# A nanobody at the strand surface of a PilZ domain

A phenylalanine on a β-strand, with an isoleucine beside it and charged and polar residues around it, marked the site where a nanobody (VHH) was modelled against a PilZ domain-containing protein from Thalassobacillus. Nothing here was measured: structures and outcomes alike were predicted.

Target sequence: MYYRRNEAFRYSFEPNLAAKFIANTSEQTKGELHILDISLHGMKVNLPAHPYQKGDKIFIQFMLVNQQFDVDGEIVWLKPLGKKVQAGVQLSTTESVRKQLVDQLKVYAKKKNDSAG

Starting nanobody: QVQLQESGGGLVQAGGSLRLSCAASGSVFFFTGATWYRQAPGKQREWVATMRVFEDEKYASSVEGRFTLSRDNAKNTVYLQMNSLKPEDTAVYYCNLKSQGTSYWGQGTQVTVSS

Numbering runs sequentially along each chain and follows no antibody scheme. In the starting model, the binder's Phe29, Phe30 and Thr32 in CDR1 and Val53 and Phe54 in CDR2 gathered around that phenylalanine, target Phe59. Binder Gln100 in CDR3 and Asn73 in the framework added hydrogen bonds. Each trial was built on and compared with the incumbent, the best design up to that point.

## CDR2 and the surface beside target Phe59

The first trial made Phe54Glu in the binder, replacing a ring that lay against target Lys20, Phe21, Ile22, Phe59 and Gln61. The predicted consequence was worse binding. The variant could not be placed reliably on the target, plausibly because a carboxylate is costly to strip of water and a poor cover for nonpolar side chains.

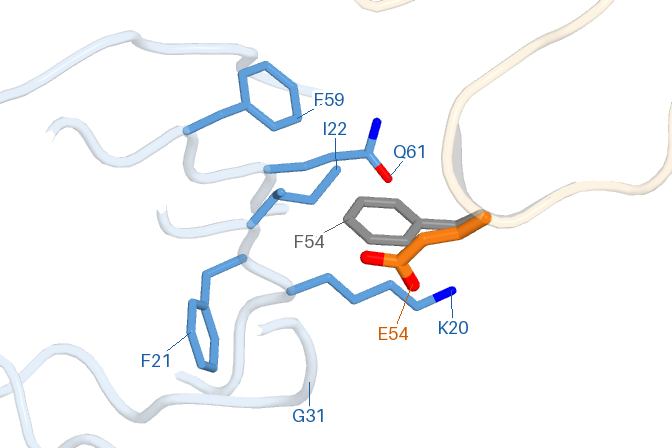
Phe54Glu laid onto the earlier pose, with the old side chain gray, the new one orange, and target residues including Lys20, Ile22 and Phe59 blue. Only one of the repeated predictions is pictured each time, with dashes for its possible hydrogen bonds; the text goes by what most predictions agree on, which may be fewer bonds.

Phe54Asp exchanged the same ring for a shorter acid. Following this substitution, the complex showed impaired predicted binding. No dependable arrangement emerged, which suggested that any attraction to target Lys20 could not repay the loss of the ring.

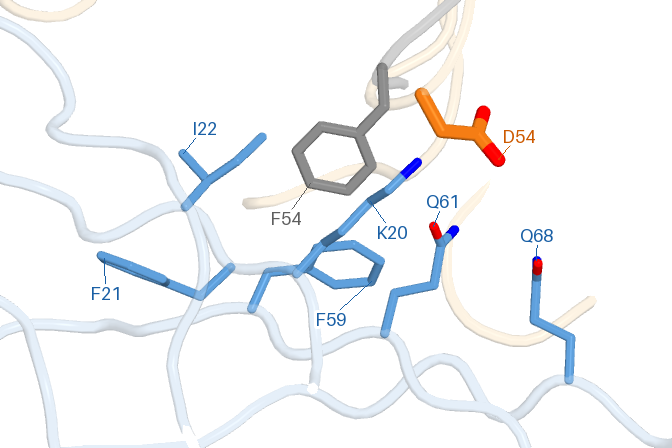
Phe54Asp with target Lys20, Phe21, Ile22, Phe59 and Gln61.

Phe54Lys brought a positive charge to that patch. In predicted binding, this variant was impaired, and its position was uncertain. Since both signs of charge had fared badly, the likelier problem was the loss of a broad hydrophobic surface.

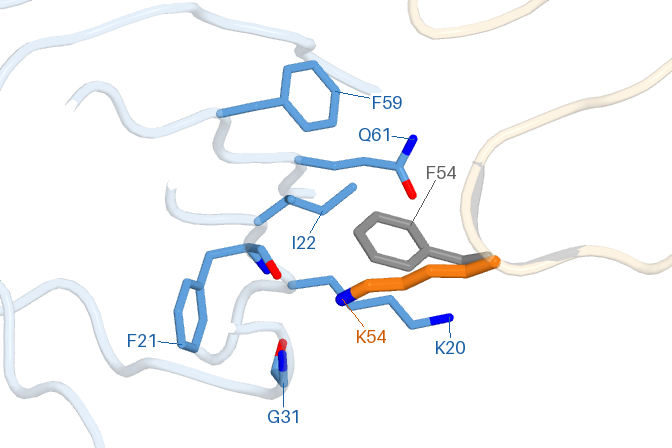
Phe54Lys laid onto the earlier pose, near target Lys20, Ile22, Phe59 and Gln61.

## CDR1 and its neighbouring loops

The next trial combined Phe30Ser with Gln100Asn. Binder Phe30 had rested on target Ile22 and Phe59, while binder Gln100 had hydrogen-bonded to target Asp72 and the backbone of Ser92. Set against the incumbent, the variant was predicted to bind more weakly. The model settled on no clear pose. Lost ring packing or the shorter reach of asparagine could have been responsible, and the trial did not separate them.

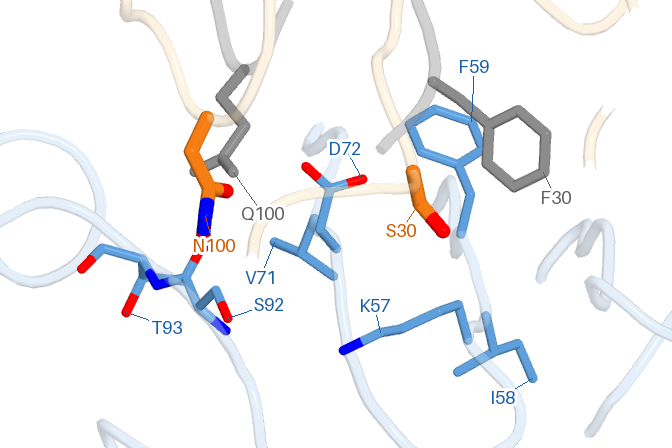
Phe30Ser and Gln100Asn with target Lys57, Phe59, Asp72 and Ser92.

Phe29Tyr came together with Phe54Asp. Besides removing the CDR2 ring, this added a hydroxyl to a ring that touched target Asn24, Lys57, Ile58, Phe59 and Asp72. With the pair, the binder's computed hold loosened, and no trustworthy placement remained. Phe54Asp had already done harm alone, so little could be learned about the tyrosine.

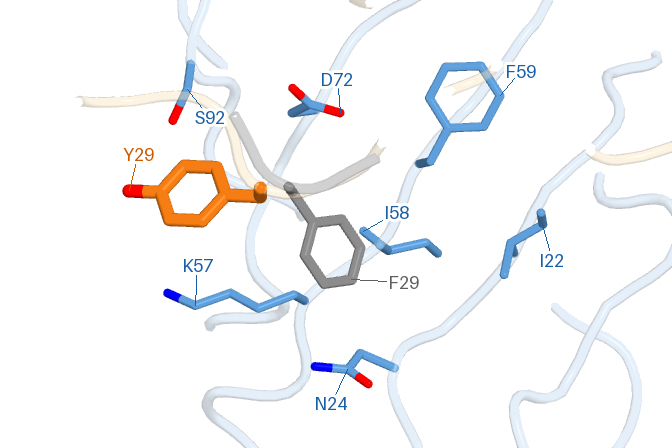
Phe29Tyr among target Asn24, Lys57, Ile58, Phe59 and Asp72.

Phe29Val put a small, branched side chain in place of that widely contacting CDR1 ring. When binding was computed, the result was a gain over the incumbent, and Val29 was carried forward. The valine leaned on target Asn24 as the nanobody shifted. Binder Arg52 formed a salt bridge with target Asp70, binder Phe30 reached target Asn24, and binder Gln100 met target Lys57. The hydrogen bonds from binder Asn73 to target Gln28 and from binder Gln100 to target Asp72 disappeared. Removing bulk may have let the other loops sit better: a residue that touches a great deal is not always needed.

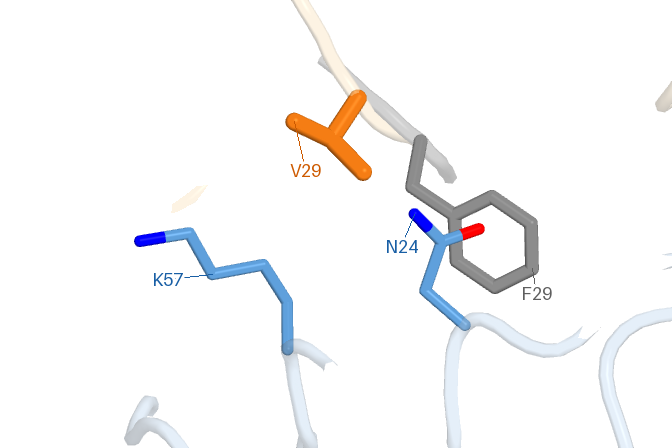
Phe29Val beside target Asn24 and Lys57, with the old binder laid onto the new pose.

Phe54Arg replaced the CDR2 ring, which still covered the patch around target Ile22 and Phe59. The consequence was far worse predicted binding, with no credible pose. Arginine has a flat end group, but its charge probably made it a poor stand-in for a phenyl ring.

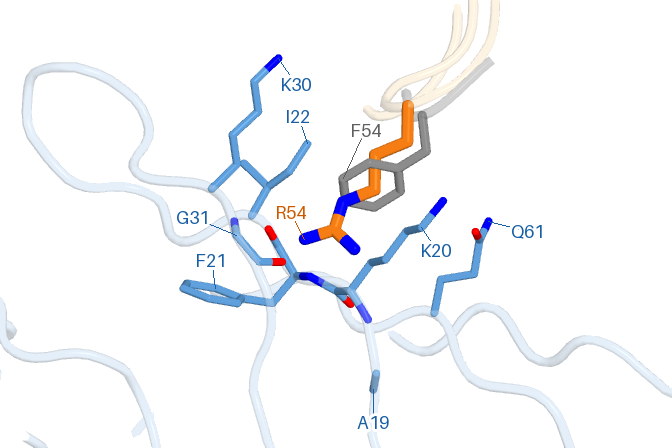
Phe54Arg laid onto the earlier pose, near target Lys20, Phe21, Ile22 and Gln61.

## The loops around target Asp70 and Asp72

Gln100Asn and Gly101Arg changed adjacent CDR3 residues. The glutamine had lain against target Lys57, and the glycine's backbone had hydrogen-bonded to target Asp72. Following these substitutions, the modelled complex showed impaired binding. Both new residues only grazed the region around target Asp72, and although binder Phe30 gained contact with target Ala23, the Arg52 salt bridge was lost. Placing a positive charge near an acid apparently did not make up for the displaced interactions.

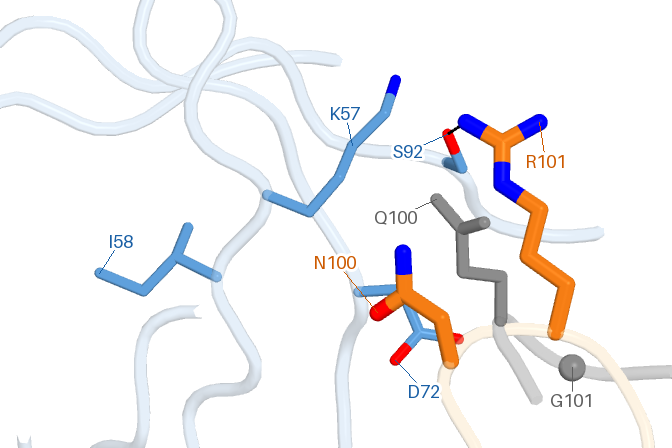
Gln100Asn and Gly101Arg with target Lys57, Ile58, Asp72 and Ser92.

Gln100Asn was then paired with Thr32Pro, altering the binder residues that touched target Lys57 and Phe59, respectively. In predicted binding, this variant was greatly improved, and it became the incumbent. Pro32 stayed on target Phe59 while the pose moved. Binder Asn100 hydrogen-bonded to the backbone of target Asp70 and reached a target helix, touching Val97 and bonding through its own backbone to the target's Gln100.

In CDR1, Val29 and Phe30 left target Asn24 for target Asp72, Phe30 through a backbone hydrogen bond. Binder Asn73 regained its bond to target Gln28, while binder Val53 left target Phe59. Proline may have stiffened CDR1 in a shape that suited the asparagine's new site, but neither substitution was tried alone, so the credit belonged to the pair.

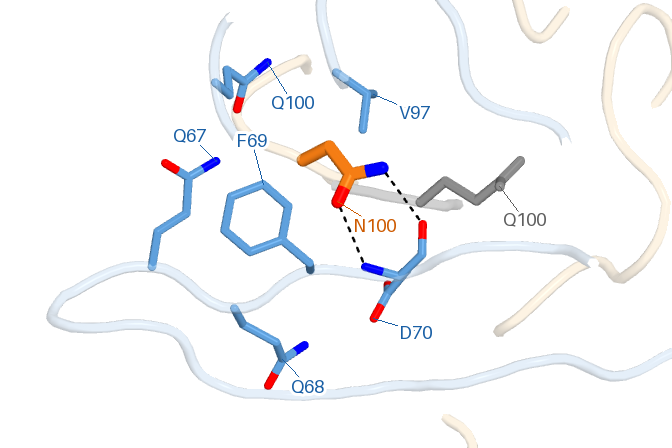
Binder Gln100Asn with target Phe69, Asp70, Val97 and Gln100, the old binder laid onto the new pose.

Arg52Ser removed the binder side chain that paired with target Asp70. Against the incumbent, the variant was expected to bind much more weakly. Ser52 made no lasting contact, and the nanobody shifted. Binder Phe30 moved toward target Ala23 and Asn24 and lost its bond to Asp72, while binder Asn100 lost its bond to target Asp70. The arginine seemed to help position the whole interface.

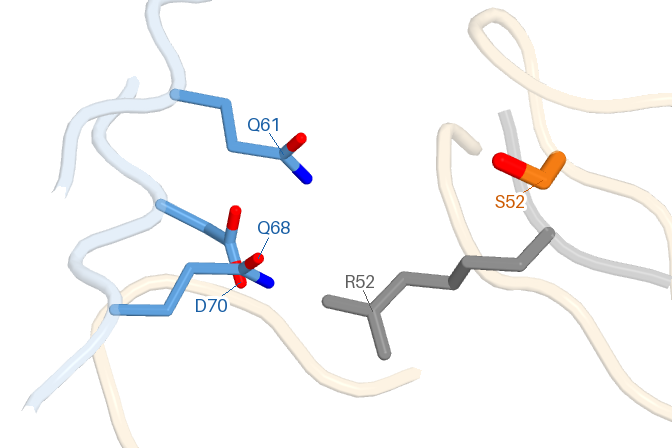
Arg52Ser with target Gln61, Gln68 and Asp70.

Phe30Leu was tried with Gly101Tyr. Binder Phe30 had covered target Ile22 and Phe59 while bonding through its backbone to Asp72, and the glycine had only brushed the target's Gln100. With these substitutions, the predicted hold loosened. In a shifted pose, Leu30 touched target Ile22 through Asn24 and Lys57 through Phe59, and Tyr101 lay along target Asp72 and Ser92 through Thr94. However, the backbone bond from position 30 was gone, as was the packing of binder Val29 against target Lys57 and Asp72. Those losses may have outweighed the wider contact, though neither substitution could be blamed alone.

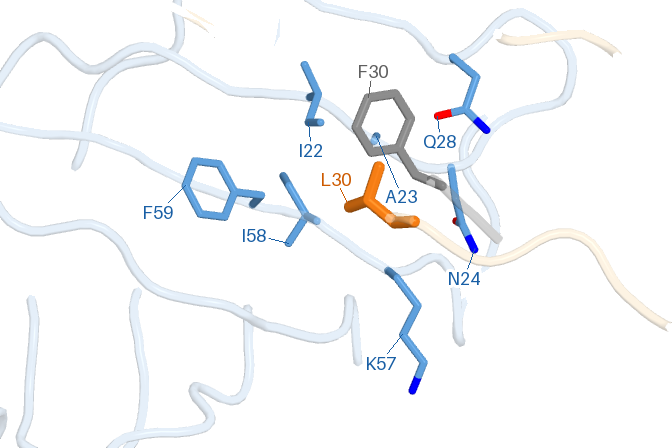
Phe30Leu with target Ile22, Asn24, Lys57 and Phe59, the old binder laid onto the new pose.

Val29Gln lengthened a binder residue that sat against target Lys57 and Asp72 and made a backbone hydrogen bond to the latter. Computed binding showed a gain over the incumbent, and Gln29 was kept. It preserved those contacts and added hydrogen bonds to the backbone of target Ile58 and Gly73, probably because its amide could reach main-chain groups that valine had no means to bond with. The salt bridge from binder Arg52 disappeared, so that bridge was not indispensable in every setting.

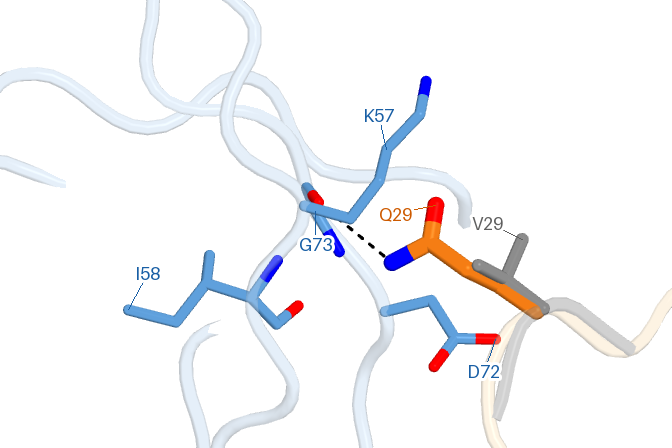
Val29Gln with target Lys57, Ile58, Asp72 and Gly73.

Gly101Arg and Thr102Val altered CDR3 residues that had no persistent contact with the target. The predicted consequence was that binding held about level, and the incumbent stayed. Arg101 touched and hydrogen-bonded to target Gln67, binder Ser99 bonded to target Asp70, and binder Val53 lost target Ile22. Val102 remained unengaged. Polar bonds at the rim may have offered little over bonds to water.

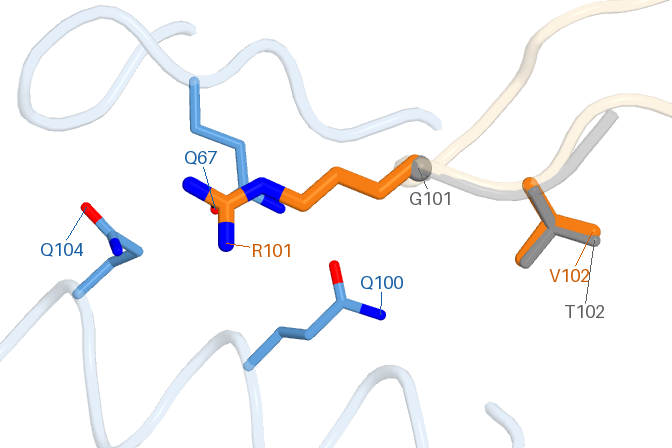
Gly101Arg and Thr102Val with target Gln67, Gln100 and Gln104.

Gln29Asn and Asn100Arg changed the binder amides that bonded to the target backbone, the first at Ile58 and Gly73 and the second at Asp70. Following this pair, the complex showed severely impaired predicted binding. No pose could be assigned with confidence. The shorter amide may have fallen short of its partners, the arginine may have crowded the site by target Val97, or both.

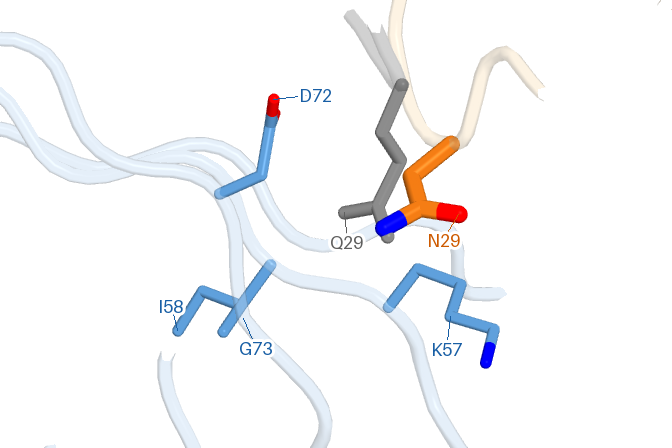
Gln29Asn with target Lys57, Ile58, Asp72 and Gly73.

## The rings over target Ile22 and Phe59

Phe30Ile replaced the CDR1 ring on target Ile22 and Phe59 with a branched aliphatic group. In modelled binding, the variant was impaired. Ile30 kept both neighbours and added target Asn24 and Ile58, but its backbone bond to Asp72 vanished, as did the bond from binder Gln29 to target Ile58. Hydrophobicity alone seemed insufficient, and the ring's shape probably kept the loop aligned for hydrogen bonding.

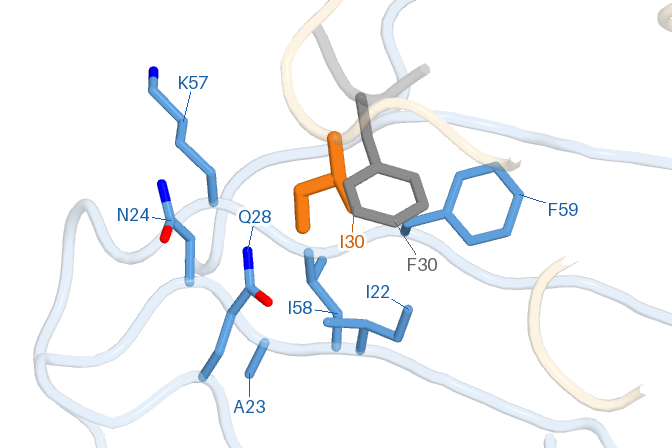
Phe30Ile with target Ile22, Asn24, Ile58 and Phe59.

Phe54Tyr added a hydroxyl to the binder ring lying against target Lys20, Phe21, Ile22, Phe59 and Gln61. Compared with the incumbent, the variant was predicted to bind far more weakly. Its placement was too uncertain for contacts to explain the loss. The hydroxyl may have lacked room or a bonding partner; in any case, an aromatic ring was not enough.

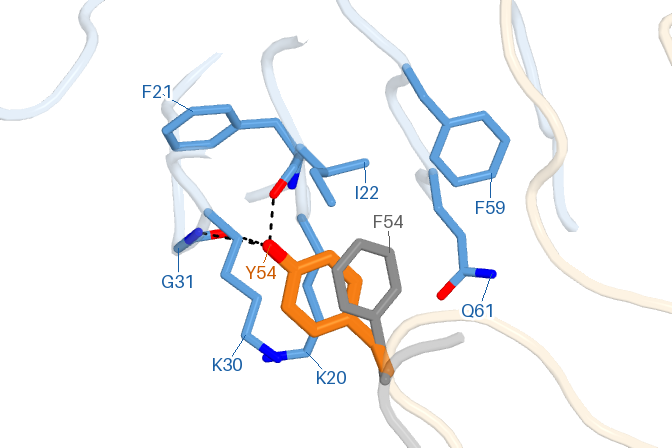
Phe54Tyr with target Lys20, Phe21, Ile22, Gly31 and Phe59.

Phe30Ala cut the CDR1 ring over target Ile22 and Phe59 back to a methyl group. With this substitution, the computed hold loosened sharply. The nanobody shifted, and Ala30 touched only target Phe59. Alanine lost the Ile22 packing as well as the backbone bond, which could explain why it cost more than isoleucine had.

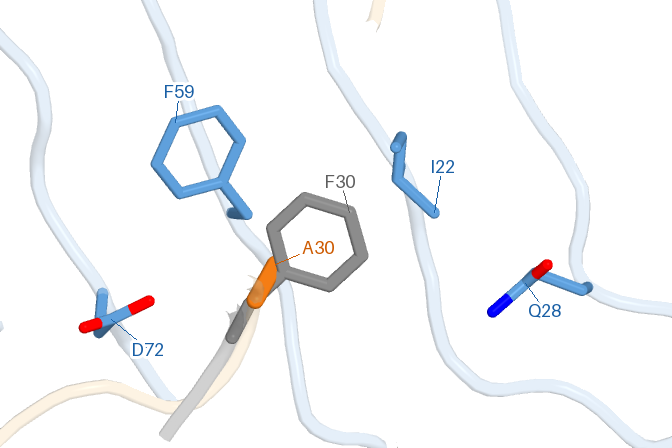
Phe30Ala with target Ile22, Gln28, Phe59 and Asp72.

Phe54Asn put a small, neutral amide where the CDR2 ring had covered target Ile22, Phe59 and their neighbours. When binding was modelled, the result was a large loss relative to the incumbent. No convincing pose was found, suggesting that a polar replacement suited this patch badly even without a charge.

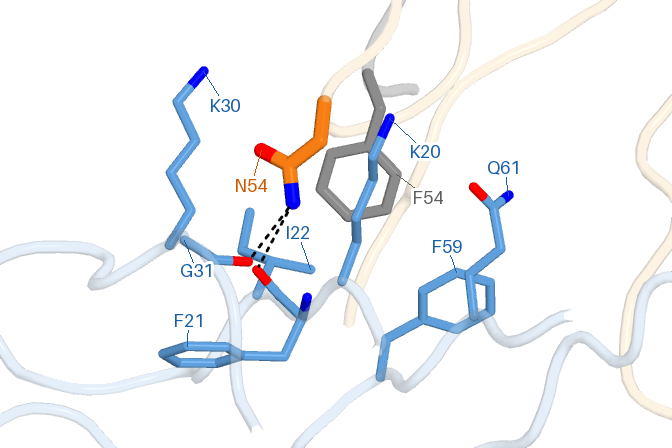
Phe54Asn with target Lys20, Phe21, Ile22, Phe59 and Gln61.

Phe30Glu and Pro32Glu replaced CDR1 residues that both rested on target Phe59. The consequence was much worse predicted binding, and the nanobody's position was unresolved. The acids probably sacrificed nonpolar packing and may also have been repelled by target Asp70 and Asp72, though their separate effects were unknown.

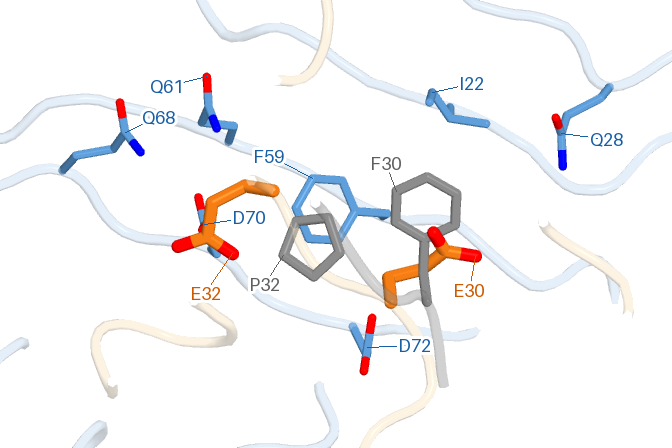
Phe30Glu and Pro32Glu laid onto the earlier pose, near target Ile22, Phe59, Asp70 and Asp72.

## The whole interface

The best design overall carried Phe29Gln, reached by way of valine, together with Thr32Pro and Gln100Asn. It was predicted to bind far better than the starting nanobody, and its interface was modelled with confidence.

Final nanobody: QVQLQESGGGLVQAGGSLRLSCAASGSVQFFPGATWYRQAPGKQREWVATMRVFEDEKYASSVEGRFTLSRDNAKNTVYLQMNSLKPEDTAVYYCNLKSNGTSYWGQGTQVTVSS

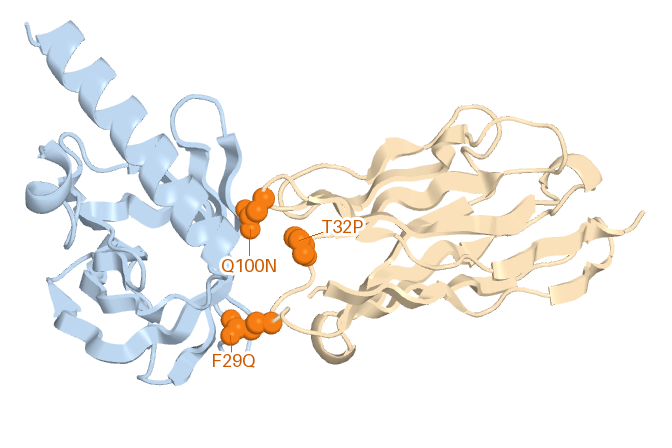
The final complex, with the target pale blue, the binder pale orange, and side chains that differ from the start as orange spheres.

The predictions favored a binder that covered target Ile22 and Phe59 with phenylalanines at positions 30 and 54. Position 54 tolerated none of the charged or polar replacements tried, even tyrosine, although other purely nonpolar residues went untested. At position 30, variants with aliphatic side chains kept some packing but lost the backbone bond to target Asp72.

Around that core, the predictions favored neutral amides able to reach the target's backbone: glutamine at binder position 29 for target Ile58 and Gly73, and asparagine at binder position 100 for target Asp70, the latter in company with proline at position 32. Arginine was preferred to serine at binder position 52, even though its salt bridge was absent from the final model.

The changes to avoid were charge, polarity or reduced size at the two rings, and resizing both amides together. Variants with a large side chain at binder position 101 brought no predicted gain, even when they touched more of the target. What the models rewarded was a well-fitted aromatic core bordered by precisely placed hydrogen bonds.